Target, a helix-turn-helix transcriptional regulator from Nocardioides: MPETAPPTTPQASSTGAPTDGSTASTLALSAREAQVIGLIVQGLSNDEIAATVFLSINSVKTYIRTAYRKIGVTRRAQAVVWGMTHGFAPDQGNGSRPD

Starting minibinder: PGPSEEIDEEIDDIISKFAIPYYKEMGPKGIGFLEFLANEAPYDAAAARAREYEVPESMKGSFEDFLSRLEAAIARKAAQ

In silico complex, binder last:
């Protein structure tokens, strides 16, 4: 079967920022929950996460517990692997600049 | 948390610290191994089976260190 792959014409696709899903990507994570999951996938400890998002350690633990429940994992290593397949991949350098 | 929960957290930390650089090297091709590590490798015989997986050349040293630490932590958990 002869096939040619013509160049795709740019269409009005709705996104110039395909990483918008990283904040509430797949299971309706809240913005804080998604932020915390992303930091977990980057390898930060709970203390490091708390310092980064300016929350108490107990608040961070609560967000983690809720996020794990929503994504269906029970352990940190599982959450890391989940994030790698759901748009939270580590060290992507996708223009994510903290304010 | 008691002593066994601390060891569980240690095992999970060991796995997480290996998984992140492994994914950076392998990308999606490494997901099957990472799912194995996250879900099965903390158990006795499963940790030994992790030795059968191939890792990038750049990671062979850290992989041996990872396996050694993982097996030691699992052994300490079993001794409790």
């Amino acid at each position: 079967m002869p096939e040619t792959a013509p160049p795709t014409t740019p269409q009005a696709s709705s996104t110039g920022a395909p990483t918008d899903g990283s904040t509430a990507s797949t299971l309706a994570l809240s913005a804080r929950e998604a932020q915390v999951i992303g930091l977990i996938v980057q390898g930060l400890s709970n203390d490091e996460i708390a310092a980064t998002v300016f929350l108490s350690i107990n608040s961070v633990k609560t967000y983690i517990r809720t996020a794990y429940r929503k994504i269906g994992v029970t352990r940190r290593a599982q959450a890391v692997v989940w994030g790698m397949t759901h748009g939270f991949a580590p060290d992507q350098g996708n223009g994510s600049r903290p304010d | 948390p008691g002593p066994s929960e601390e060891i569980d957290e240690e095992i999970d930390d060991i796995i997480s610290k290996f998984a992140i650089p492994y994914y950076k090297e392998m990308g999606p091709k490494g997901i099957g191994f990472l799912e194995f590590l996250a879900n099965e490798a903390p158990y006795d015989a499963a940790a030994a089976r992790a030795r059968e997986y191939e890792v990038p050349e750049s990671m062979k040293g850290s992989f041996e260190d990872f396996l050694s630490r993982l097996e030691a932590a699992i052994a300490r958990k079993a001794a409790q």

All structures and the effects of all sequence changes were computed predictions, not measurements.

## Variant 1

After D12S and L34F, the predicted interface was about as stable as before, and the starting design remained the baseline. In binder helix 1, Ser12 lost the salt bridge from Asp12 to target Arg75 but kept the hydrogen bonds to the backbone of target Arg76 and Ala77. In helix 2, Phe34 only grazed target Val81, whereas Leu34 had packed against Val81 and Met84. The retained hydrogen bonds may explain why the pair was tolerated.

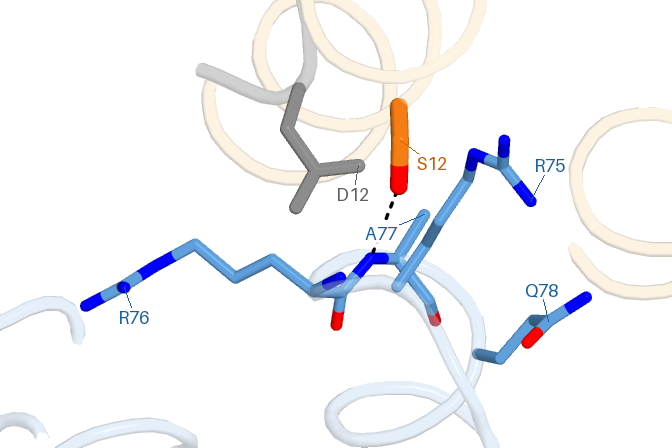
D12S, with the old side chain in gray, the new one in orange, and target Arg75, Arg76, Ala77 and Gln78 in blue. The close-ups each come from a single predicted structure, whose polar contacts are dashed; the discussion ignores those that don't recur across predictions.

## Variant 2

I20Y and A38M lowered the predicted affinity. Tyr20, in binder helix 1, kept its contact with target Pro90 and also reached Val41 and Gln42. Met38, in helix 2, lay against target Ala77 and Gln78 as alanine had, but neighboring binder Asn39 lost its hydrogen bond to Gln78. Crowding by methionine was one possible cause, although neither change was tested alone.

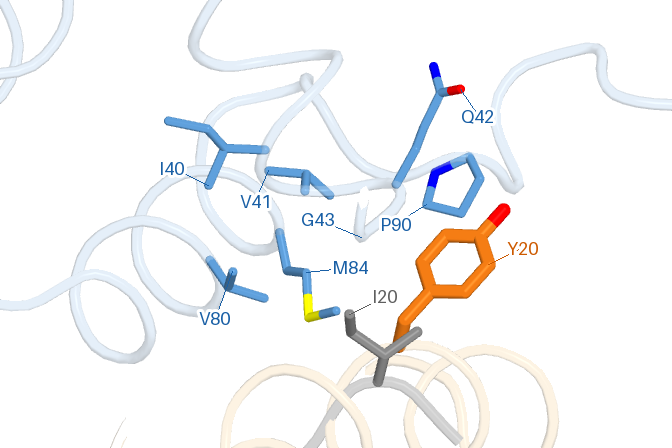
I20Y near target Val41, Gln42, Val80, Met84 and Pro90.

## Variant 3

The computed consequence of D12L for complex formation was a large loss. The binder could no longer be placed reliably on the target. Target Arg76 and Ala77 began a helix, where backbone NH groups typically need hydrogen-bond partners. Aspartate and serine can accept such bonds and leucine cannot, which probably contributed.

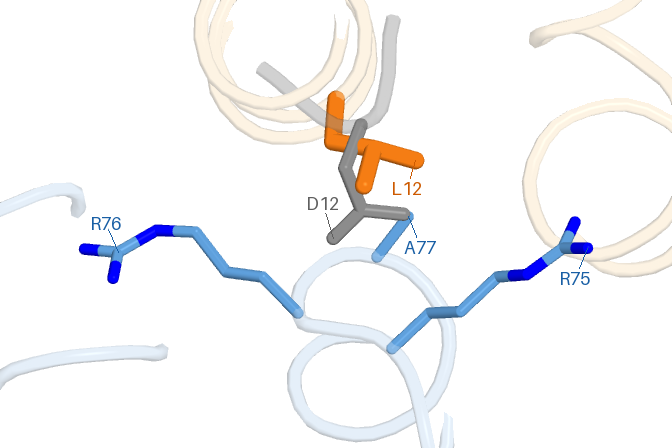
D12L beside target Arg75, Arg76 and Ala77.

## Variant 4

When D12Y with E35L was compared with the baseline, predicted binding strongly favored the baseline. No dependable arrangement of the complex emerged. Glu35, in binder helix 2, had only brushed target Val81, so removal of the well-connected Asp12 was the likelier cause.

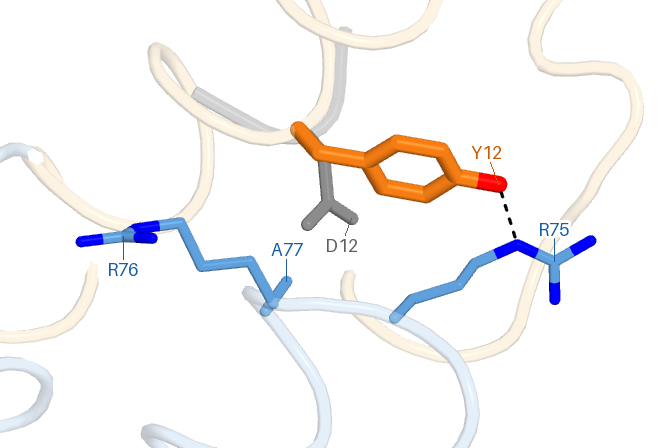
D12Y with target Arg75, Arg76 and Ala77.

## Variant 5

The modelled interface after Y23Q and I31Y was less stable. In binder helix 1, Tyr23 had spanned target Met84, Ala89 and Pro90, whereas Gln23 reached only Met84. Tyr31, in helix 2, kept the contact with target Thr85, while binder Asn39 lost its hydrogen bond. A broad ring may have suited this nonpolar patch better than an amide, but either change could have contributed.

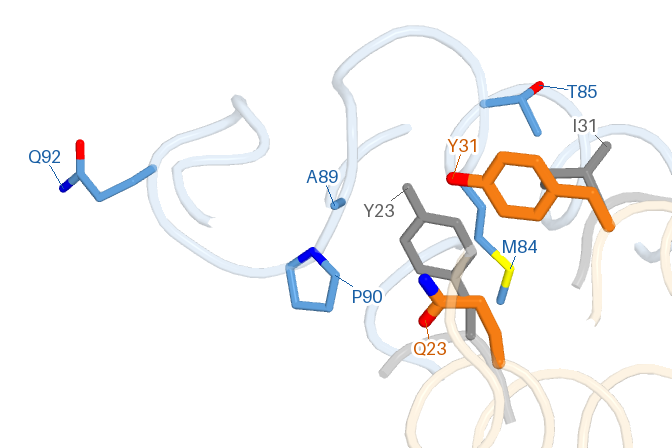
Y23Q and I31Y near target Met84, Thr85, Ala89 and Pro90.

## Variant 6

According to the prediction, D12F probably lowered affinity. Binder Phe12 rested against target Arg75, Ala77 and Gln78, but made neither the salt bridge nor the backbone hydrogen bonds. Ring packing may have compensated in part, since the loss was smaller than with leucine.

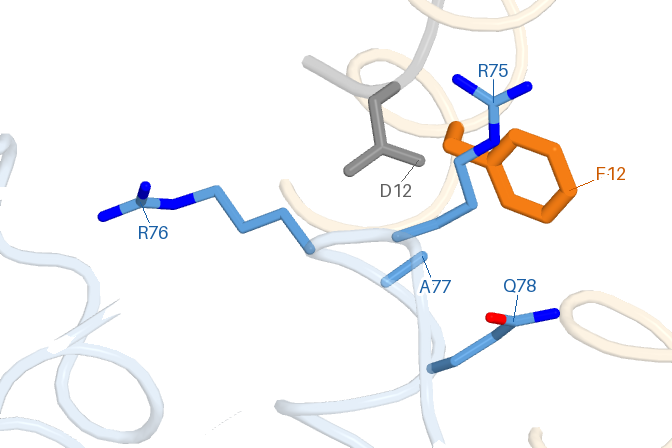
D12F among target Arg75, Arg76, Ala77 and Gln78.

## Variant 7

A46E and S68E brought a predicted gain in complex formation, and both were carried into the baseline. These positions, in binder helices 3 and 4, had no persistent target contact before or after. Binder Tyr23 gained a contact with target Gln92. Added negative charge might have complemented the site's arginines at a distance, but the contacts did not establish a cause.

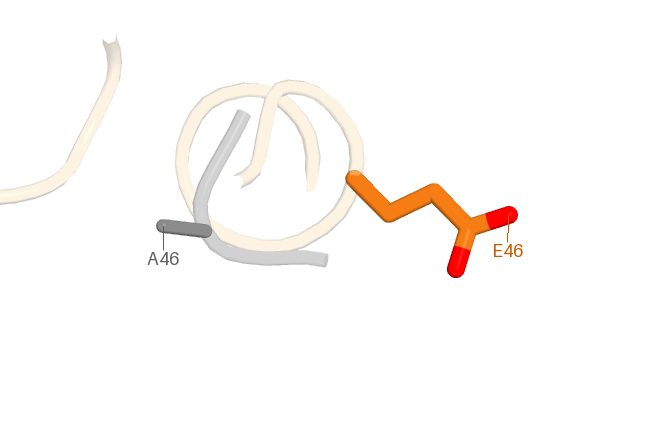
A46E, with the old binder overlaid on the new pose and no target residue close enough to draw.

## Variant 8

Against D12I with E35L, the baseline held a large advantage in predicted binding. The variant had no reliable bound position. In the updated baseline, binder Asp12 still contacted target Arg75, Arg76 and Ala77 and formed its salt bridge, although the backbone hydrogen bonds were no longer evident. Isoleucine offered no polar substitute, a plausible reason for the loss, though E35L may have shared in it.

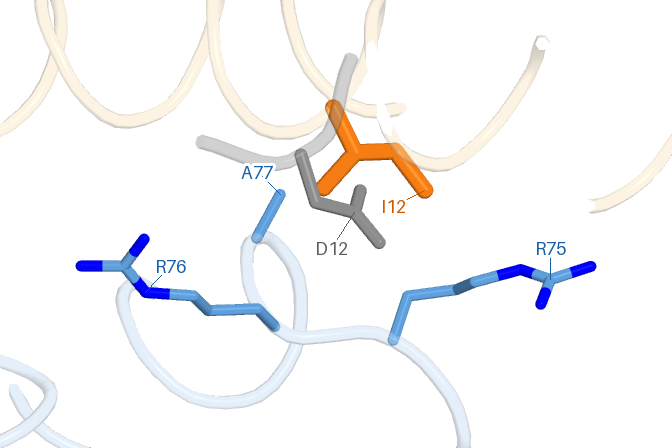
D12I beside target Arg75, Arg76 and Ala77.

## Variant 9

A38G left the predicted interface less stable. Binder Ala38 had fitted against target Ala77 and Gln78, whereas glycine made only glancing contacts. The methyl group probably filled a small space there, and glycine's flexibility may also have weakened helix 2.

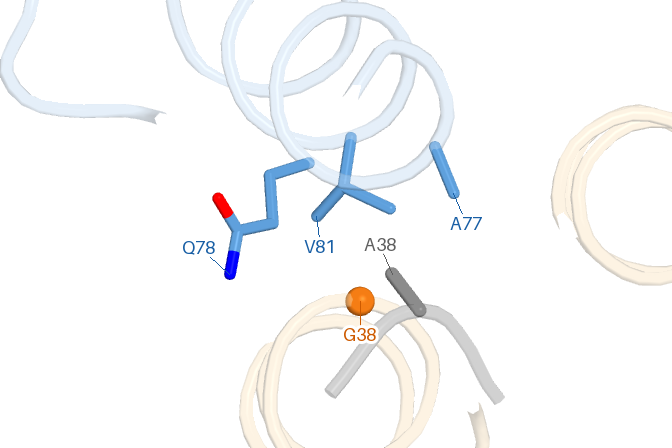
A38G facing target Ala77, Gln78 and Val81.

## Variant 10

K24N and L34I sharply lowered the modelled affinity. In binder helix 1, Lys24 had lain against target Pro90, which the shorter asparagine hardly reached. Binder Ile34 kept target Met84 but lost Val81. Binder Tyr43 also lost a hydrogen bond to target Arg75, although Asp12 and Ala38 each gained hydrogen bonding to the target. Isoleucine branches closer to the backbone than leucine and may have fitted poorly, but its effect was not isolated.

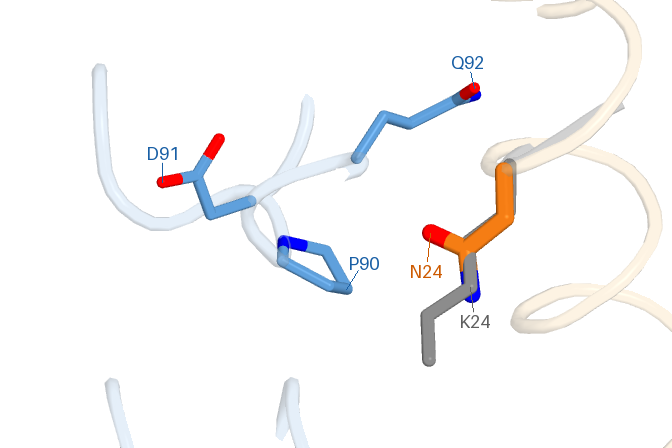
K24N near target Pro90, Asp91 and Gln92.

## Variant 11

For D12A with L34R, the computed result was a large loss in complex formation. No trustworthy placement remained from which to read new contacts. Alanine removed the binder's charged partner for target Arg75, while arginine put a charge where leucine had met the nonpolar target Val81 and Met84. Either could have been damaging.

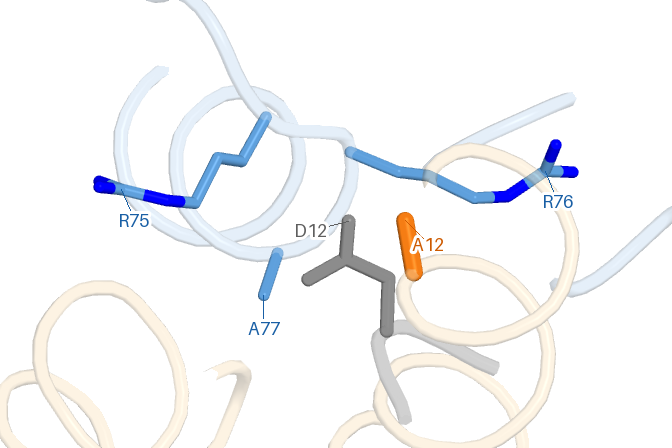
D12A with target Arg75, Arg76 and Ala77.

## Variant 12

D12F with I20K fell far behind the baseline in predicted binding. The geometry of the complex became uncertain. The variant lacked the Asp12 carboxylate, and a charged lysine replaced the binder isoleucine that had touched target Pro90. D12F alone had cost less, suggesting an added penalty from I20K, although that comparison involved an earlier baseline.

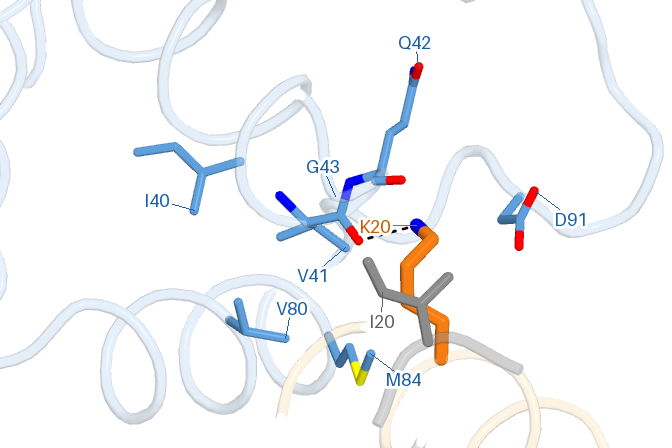
I20K near target Val41, Gln42, Val80, Met84 and Asp91.

## Variant 13

With R51Y and Y53H, the modelled interface was more stable, and this variant became the baseline. Neither position in binder helix 3 engaged the target steadily, before or after. Elsewhere, binder Asp8 gained a salt bridge to target Arg75, but the like-charged binder Lys77 also approached that arginine, and Tyr23 lost contact with target Gln92. These mixed shifts did not clearly explain the gain.

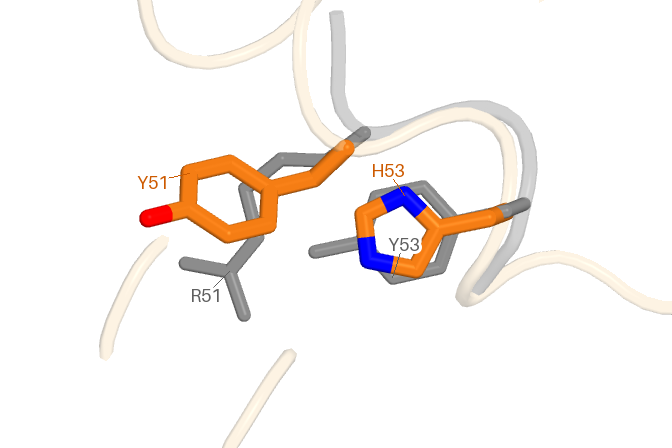
R51Y and Y53H, with no target residue near enough to be shown.

## Variant 14

S16V raised the predicted affinity and was added to the baseline. In binder helix 1, Ser16 had only skimmed target Arg76, Ala77 and Val80. Valine settled against Ala77 and Val80, with no other contacts altered. The gain probably came from covering these nonpolar side chains with a compact hydrophobic group.

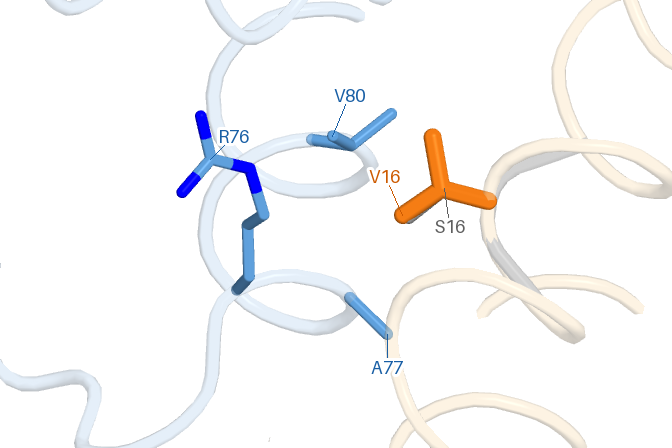
S16V facing target Arg76, Ala77 and Val80.

## Variant 15

A19L and A38L caused a large predicted loss in complex formation. In binder helix 1, Leu19 reached target Ala77, whereas alanine had only brushed Met84. Binder Leu38 added target Val81 to its contacts. However, binder Leu34, Asn39 and Pro42 lost their respective contacts with target Val81, Gln78 and Arg75. The added bulk seemed to have displaced existing interactions.

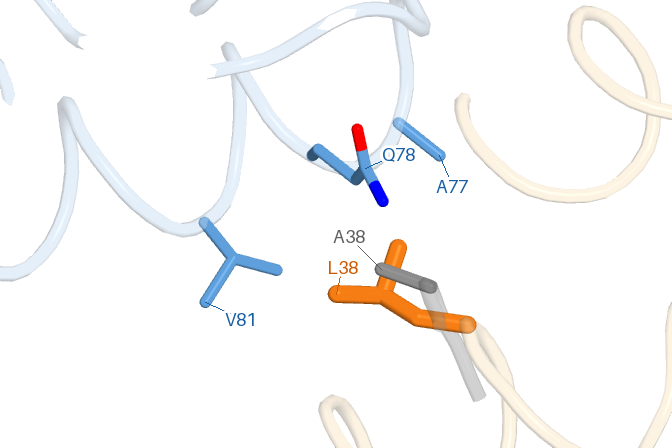
A38L beside target Ala77, Gln78 and Val81.

## Variant 16

For V16E with A38V, the comparison of predicted binding went heavily to the baseline. Binder Glu16 formed a salt bridge with target Arg76 and kept Val80, but lost Ala77. Binder Val38 retained alanine's contacts and added a backbone hydrogen bond to target Arg75. Meanwhile, binder Leu34 and Glu35 lost target Val81, and Asn39 lost its hydrogen bond, again suggesting that bulk at position 38 disturbed helix 2.

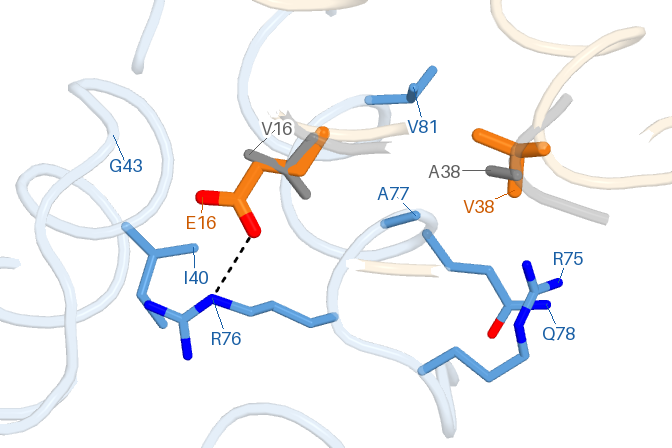
A38V and V16E near target Arg75, Arg76, Ala77, Gln78 and Val81.

## Variant 17

After V16E and K24N, the computed interface was much less stable. Binder Glu16 again gained the salt bridge to target Arg76 while losing Ala77. Binder Asn24 gave up lysine's contact with target Gln92 and scarcely met Pro90. The new charge pair apparently did not repay the lost packing, although the two changes could not be separated.

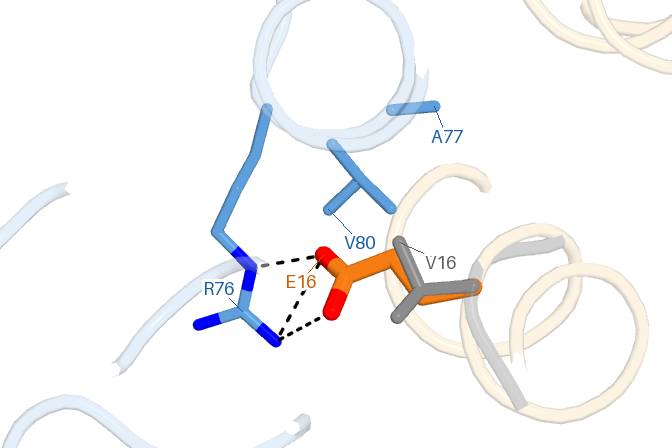
V16E with target Arg76, Ala77 and Val80.

## Variant 18

I11Y and I31L were predicted to lower affinity greatly. In binder helix 1, Tyr11 had no lasting target contact, whereas Ile11 had lightly touched target Arg75. Binder Leu31 met target Met84 and Thr85 as isoleucine had. New polar contacts appeared, including a salt bridge from binder Asp13 to target Arg76, but binder Lys24, Leu34 and Tyr43 lost target Gln92, Val81 and Arg75, respectively. The contacts did not reveal which change drove this rearrangement.

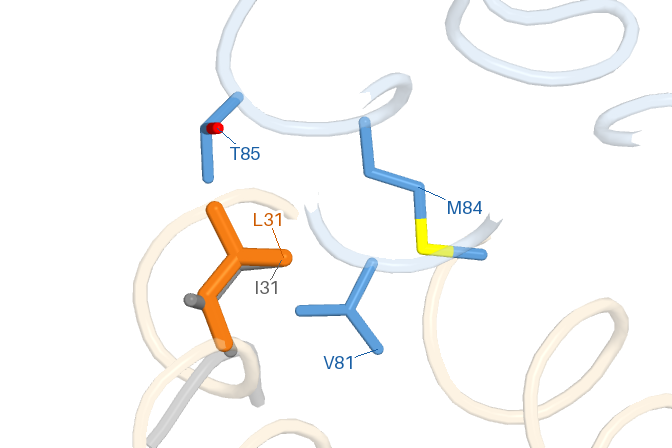
I31L near target Val81, Met84 and Thr85.

## Final design and target preferences

Variant 14 was the best design, with predicted binding far better than at the start. It carried A46E, S68E, R51Y, Y53H and S16V.

Final sequence: PGPSEEIDEEIDDIIVKFAIPYYKEMGPKGIGFLEFLANEAPYDAEAARAYEHEVPESMKGSFEDFLERLEAAIARKAAQ

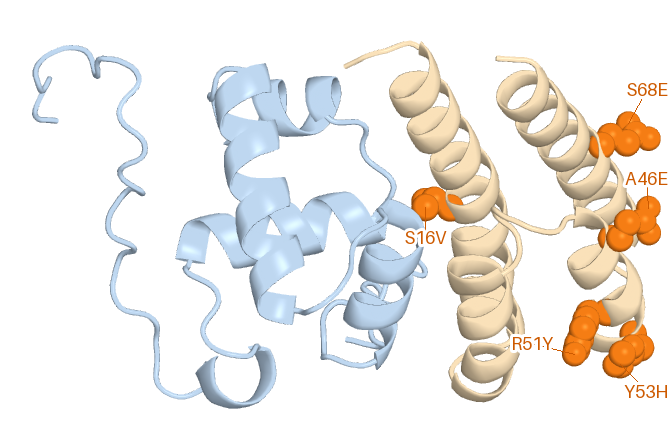
The final complex, with the target in pale blue, the binder in pale orange, and side chains that differ from the start as orange spheres.

The predictions favored a short polar side chain at binder position 12, facing target Arg75, Arg76 and Ala77. Aspartate was retained, serine was tolerated alongside L34F, and every variant with an aliphatic or aromatic residue there fared worse. Position 16 favored valine against target Ala77 and Val80, whereas both glutamate-containing variants lost despite a new salt bridge. Position 38 favored alanine: glycine made too little contact, and every variant with a larger residue lost the hydrogen bond from binder Asn39 to target Gln78.

Evidence from paired changes, and therefore less certain, favored keeping the binder's aromatic Tyr23, long Lys24 and aliphatic Ile20, Ile31 and Leu34 opposite the target surface from Val81 to Gln92. Binder Ile15, Glu35, Pro42 and Tyr43 completed the interface, and changes away from it also helped, for unclear reasons. Overall, the predictions favored polar partners at target Arg75 and Gln78 with closely fitted nonpolar packing beside them, and disfavored added bulk or charge that came at the expense of that fit.